Mutations in a minibinder directed at a retroviral aspartyl protease

An arginine on one strand of the target, a retroviral aspartyl protease from Eubacteriales, offers a binder both a positive charge and a long side chain to lean against. The starting binder, a helical protein of 84 residues, lays its first helix across it.

Target sequence: MNIYYYDKLICTSIRITSNGNTKIINNVVIDTGAVESILSSIAVKDIGIKITASDKTAVTRGAGGGKMRFFYKTIDELEIGDTILKNVKMDFGNIDPSGEINGLIGLDLLKLLHAVIDIDIPFIYLKRD

Starting binder: SEEEYERAVLNDIVDMQDDLIELVKENAGLSDEELFQAFKKRVFELVKEAKEKGRDLTEGVPLTDENIREMMEKILERVKEEQQ

Computed backbone of the complex, before any changes:
Amino acid sequence: MNIYYYDKLICTSIRITSNGNTKIINNVVIDTGAVESILSSIAVKDIGIKITASDKTAVTRGAGGGKMRFFYKTIDELEIGDTILKNVKMDFGNIDPSGEINGLIGLDLLKLLHAVIDIDIPFIYLKRD
Amino acid sequence: SEEEYERAVLNDIVDMQDDLIELVKENAGLSDEELFQAFKKRVFELVKEAKEKGRDLTEGVPLTDENIREMMEKILERVKEEQQ
């Protein structure tokens, strides 16, 4: 699985498909401290992923004490490494006011991927089963 | 900026959904049609208030009765989940 450092963070790129459009999202952080994965709403707006009044929303507190609001959408496809997931429910929100990161891959996706994270090299490989 | 606009719209939609959740809870005794009319009225009020501040909470989705009933059904589902 392609990974790289962005500053001190381990990042990857993902490919998402929604509304008949496909986009590669770069600077998505691998975050074992996140229960759920989330993507930047700004990073996906141009492929038609945007909040509507009928979308389910939620609020959580960020590390800085500010409220983080997000919404849920089901996307057609999510490709991470060699794995393609279909009809994936994803969180979207304003995750980085600086605009430097575009998402977090949390435990929900890392478990689905059977990911093994080696922080020494670093690299991520996906266990075969 | 575009980021500020998108954040404000998300915040407004969250606030609107919280308002509509409370409306549904407070009017649990109404018939389906009475609840729908109250819900619809509140949706139009909140969308109008946001529009006066330069924000479009519809995102190009027309406020037809069908679309508002779908919104109401989703809000009712969230209320049911909260009561479990």

Binder residues L10, N11, V14 and D15 surround this arginine, target R69, while the binder's third helix touches a neighbouring target loop. Each design mutates the parent sequence, meaning the best binder so far, and is compared with it. All structures, and all gains, losses and ties, are computed rather than measured.

The binder bearing E2L/L10F/E59D is predicted to underperform the parent sequence. In the parent, E2 forms a salt bridge with target K45, L10 rests against target I51, R69 and F70, and E59 grazes the target. The variant has no reliable pose, so the lost charge and the bulkier ring both remain suspects.

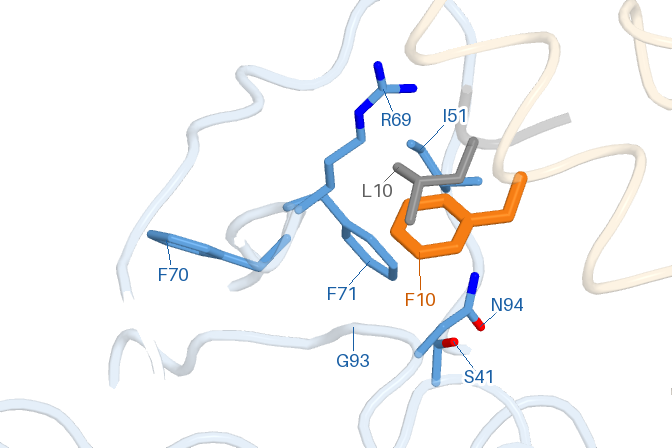
L10F near target I51, R69, F70 and F71, with the old side chain gray, the new one orange and target residues blue. Here and below, any dashes link polar atoms that lie close in one sampled model; the text counts only contacts that most of the models share.

On this prediction, E6K/R7K/N11K would make binding much weaker. E6 pairs with target K45, R7 brushes target N94, and N11 hydrogen-bonds to target R69. No pose is dependable, but lysines placed beside K45 and R69 plausibly introduce repulsion.

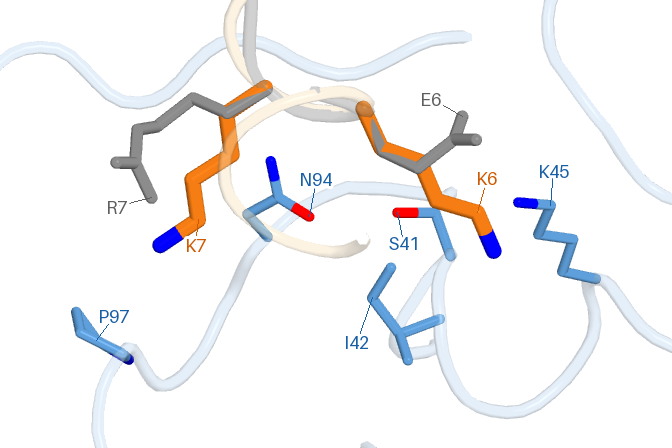
E6K and R7K, laid onto the parent's pose, near target I42, K45 and N94.

Swap in Q17A and the model gives a far weaker binder. Q17 hydrogen-bonds to the backbone of target A53 and D55 and to target T57, against which it also packs. An alanine side chain cannot make these bonds, which probably explains why the binder finds no convincing pose.

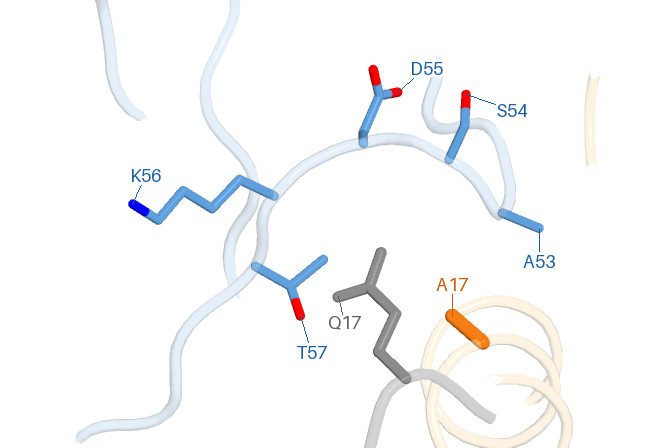
Q17A beside target A53, D55 and T57.

In the E3D variant, the binder's predicted hold on the target is stronger. The shorter acid keeps its contact with target I42 and gains a salt bridge to target K45, which binder E6 gives up. Binder L10 also shifts from target F70 to F71. Aspartate may place the charge better, and E3D is carried forward.

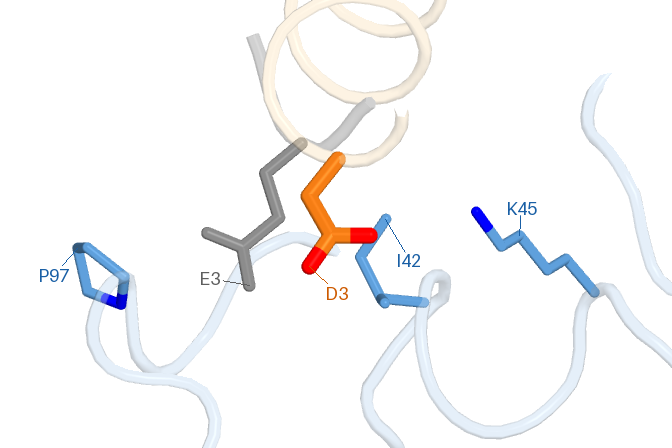
E3D beside target I42 and K45.

Engineered into the parent sequence, E6D greatly loosens modelled binding. E6 now only skims target I42, K45 and K50, and the variant cannot be placed with confidence. Such marginal contacts do not explain the loss.

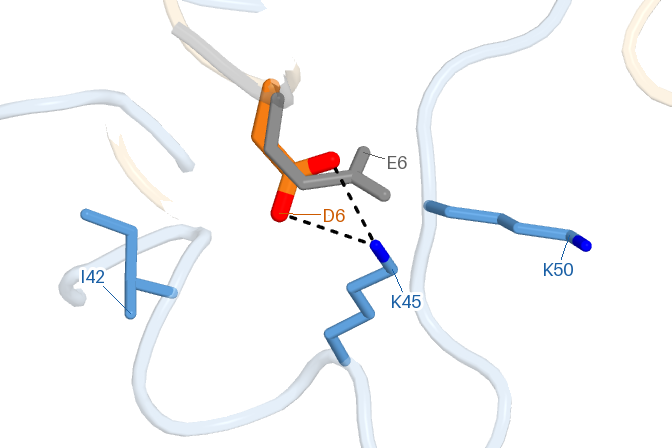
E6D near target I42, K45 and K50.

The binder bearing R7E/Q17I/R78M is expected to fall far short of the parent sequence. R7 lies against target N94, and R78, on the third helix, hydrogen-bonds to the backbone of target T57. No trustworthy pose emerges. Losing the Q17 amide could suffice, as the alanine variant suggests, though the other mutations may contribute.

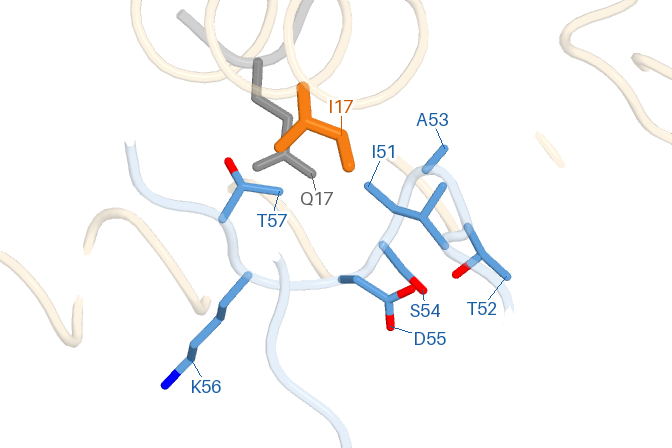
Q17I beside target A53, D55 and T57.

On this prediction, E6D/R7I/K74N would make binding much stronger. D6 forms a salt bridge with target K45, and I7 touches target I42 as well as N94, while N74 loses the lysine's hydrogen bond to the backbone of target S54. Added hydrophobic contact and less positive charge may suit this lysine-rich surface. No mutation can be credited separately, but E6D, harmful alone, evidently depends on context. All three enter the parent sequence.

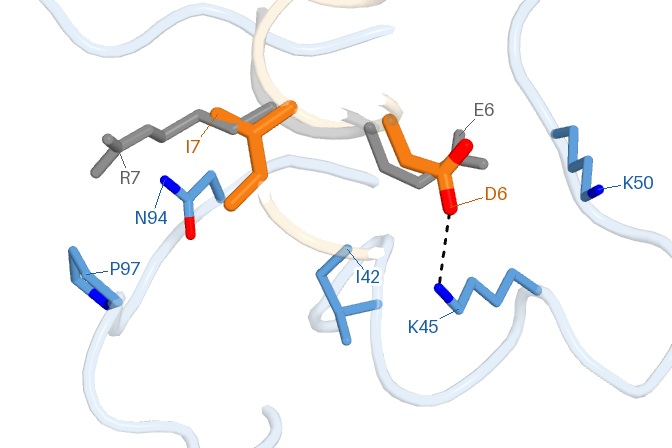
R7I and E6D near target I42, K45 and N94.

Swap in M71R and the binder ends up weaker in the prediction. Binder M71 packs against target A53, whereas arginine hardly reaches it, and binder I13 loses its contact with A53 too. A charged group seems ill suited to this small nonpolar patch.

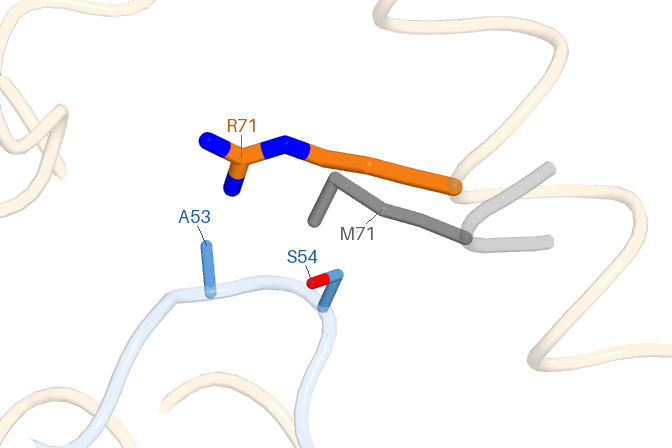
M71R near target A53 and S54.

In the K53Q variant, the computed hold on the target is essentially unchanged. Neither side chain at this position on the binder's second helix contacts the target consistently. A salt bridge from binder E81 to target K56 disappears at little apparent cost, and the parent sequence is retained.

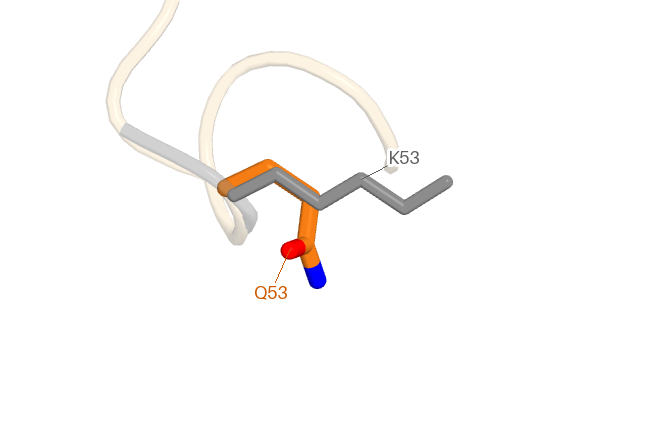
K53Q, with no target residue close enough to draw.

Introducing V9L is predicted to loosen binding greatly. V9 only grazes target I51, and leucine makes no lasting contact. The interface offers little explanation, although the larger side chain might disturb the binder's own packing.

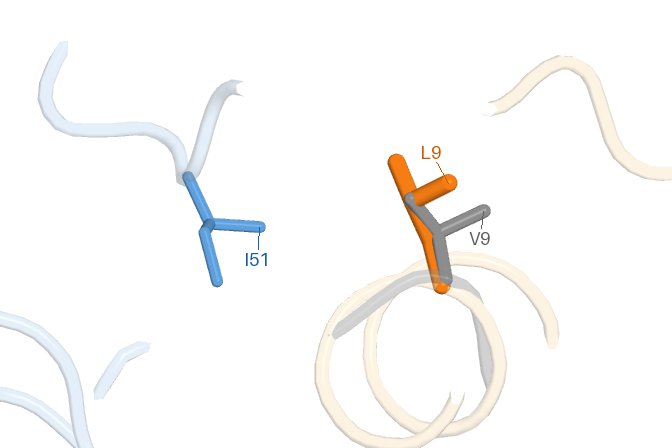
V9L near target I51.

The binder bearing I13F/R78E does far worse than the parent sequence in the model. F13 touches target I51, T52 and A53 as isoleucine did, and E78 trades a backbone hydrogen bond at target T57 for a salt bridge with target K56. Despite new contacts elsewhere, binder I7 loses target I42, L10 loses target I51, and Q17 loses its bond to target A53. The ring may unseat the helix, but its effect is not isolated.

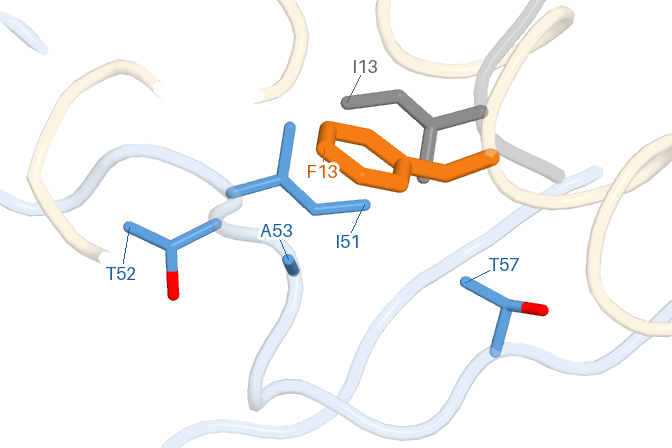
I13F against target I51, T52 and A53.

On this prediction, Q17N would make binding far weaker. In the parent, Q17 bonds to the backbone of target A53, D55 and T57, whereas the variant has no credible pose. Asparagine keeps the amide but is one carbon shorter, suggesting that reach matters as well as hydrogen bonding.

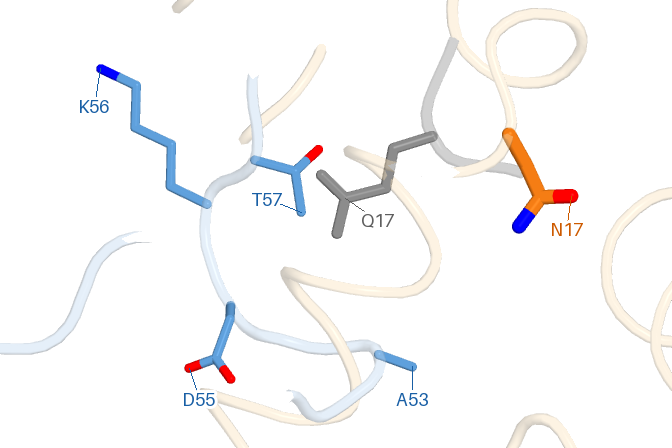
Q17N, laid onto the parent's pose, near target A53, D55 and T57.

Swap in V14L/D15Y and a much weaker binder is expected. V14 sits against target T57 and R69, and D15 forms salt bridges with target K67 and R69. The mutations add bulk and remove the charge, and without a reliable pose these effects cannot be separated.

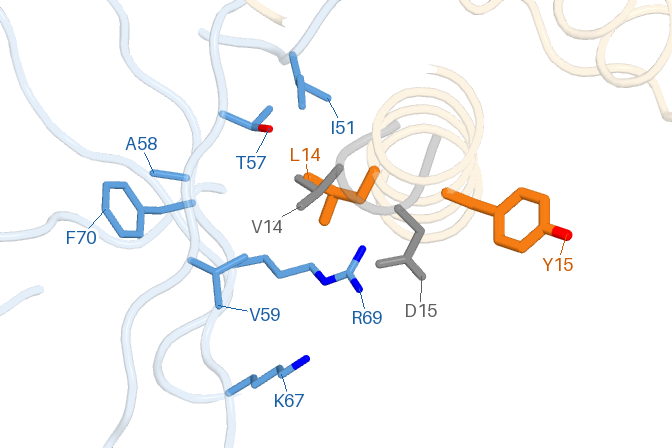
V14L and D15Y near target T57, K67 and R69.

In the E2Q/D3F/D15Y variant, the modelled hold is much weaker. Q2, like the glutamate, scarcely meets target K45. F3 spreads over target I42, N94, D96 and P97 but gives up the K45 salt bridge, while Y15 leaves target K67 and R69 without engaging anything else. The added packing apparently cannot repay the lost charge pairs.

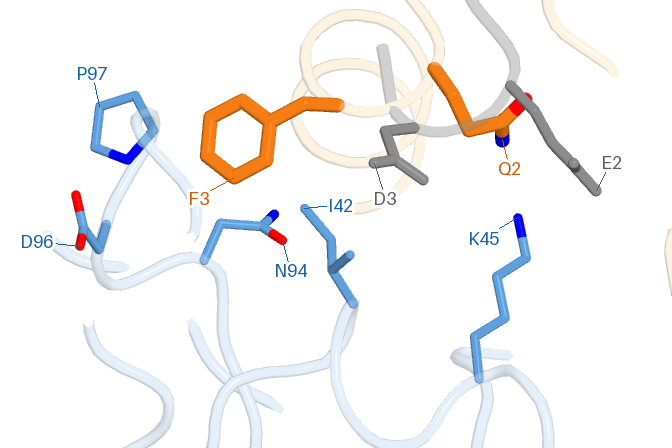
D3F and E2Q near target I42, K45, N94, D96 and P97.

Engineered into the parent sequence, I21T/D56N tightens predicted binding. Neither binder position has a steady target contact before or after, so the effect is presumably indirect. On the third helix, N74 gains a hydrogen bond to the backbone of target S54 and packs against target K56. Binder E77 replaces E81 as the partner of K56, and R78 lets go. Both mutations are kept.

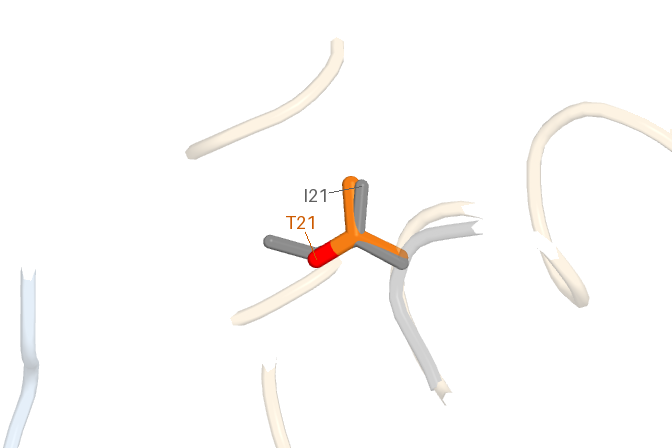
I21T, with no target residue close enough to draw.

The binder bearing I7F/N11D/L57F is predicted to underperform the parent sequence by a wide margin. F7 retains target I42 and N94, D11 adds a salt bridge to target R69, and binder F57 settles against target A53. However, binder L10 loses target F71, D15 loses target K67, and Q17 loses its bond to target A53. The new contacts may come at the expense of more valuable ones.

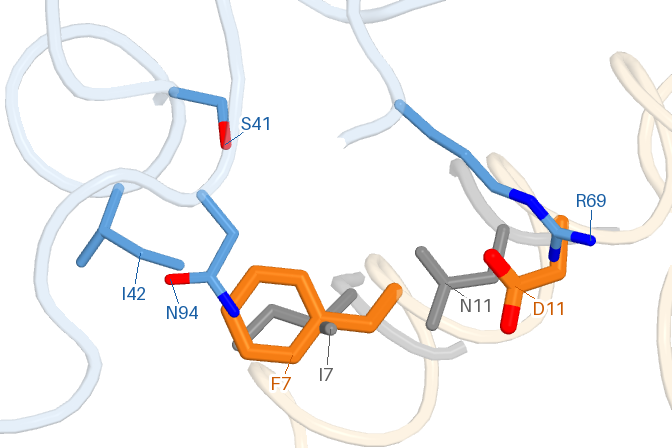
I7F and N11D near target I42, R69 and N94.

On this prediction, D15Q would weaken binding sharply. The salt bridges to target K67 and R69 vanish, and glutamine finds no stable contact in their place. This single mutation suggests that a longer, neutral side chain cannot stand in for the aspartate.

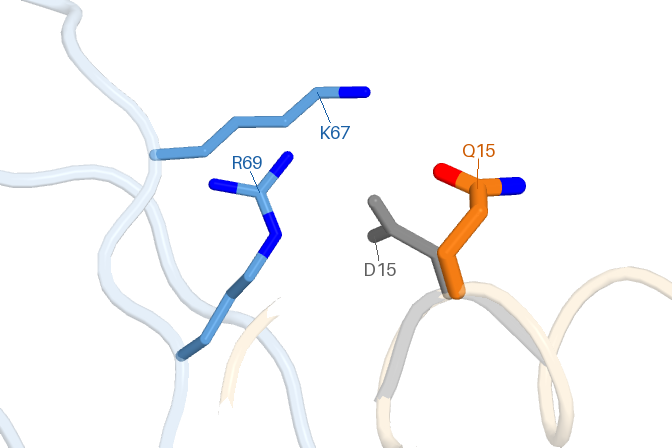
D15Q near target K67 and R69.

Swap in E2L/I7L/D15E and the computed result is a far weaker binder. Position 2 stays marginal, while L7 loses target I42 and only brushes target N94. E15 keeps the negative charge yet loses both salt bridges, and binder L10 parts from target F71. Side-chain shape and length appear to matter, though the blame cannot be divided.

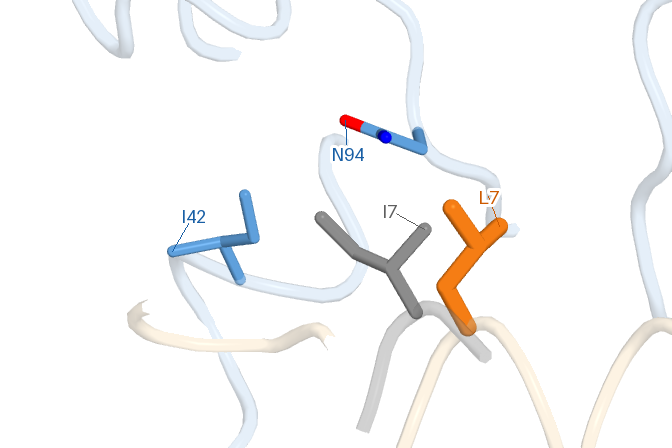
I7L near target I42 and N94.

The best design overall combines E3D, E6D, R7I, I21T, D56N and K74N. It is predicted to bind far better than the starting binder, with a confidently modelled interface.

Best design: SEDEYDIAVLNDIVDMQDDLTELVKENAGLSDEELFQAFKKRVFELVKEAKEKGRNLTEGVPLTDENIREMMENILERVKEEQQ

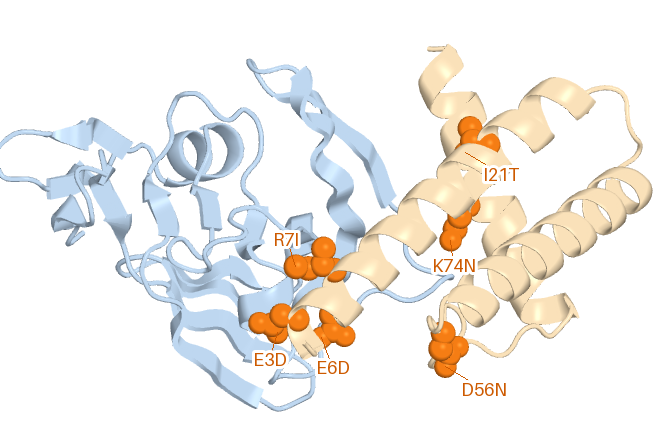
The whole final complex, with the target pale blue, the binder pale orange and side chains that differ from the start as orange spheres.

The predictions favor a first helix with short acids flanking a compact hydrophobic face. Binder D3 and D6 pair with target K45, although D6 succeeds only alongside R7I/K74N, and D15 pairs with target K67 and R69. Between them, binder I7 covers target I42 and N94, L10 meets target I51, R69 and F71, I13 lies along target I51 to A53, and V14 rests on target T57 and R69. Binder position 17 calls for glutamine, whose amide reaches the backbone of the target loop. On the third helix, nonpolar M71 against target A53 is preferred to arginine, while N74 and E77 engage target S54 and K56.

The predictions discourage replacing binder Q17 or D15, even with close relatives, and enlarging V9. With less certainty, because these mutations come in groups, they also disfavor lysines facing target K45 and R69 and bulkier side chains at binder positions 7, 10, 13 and 14.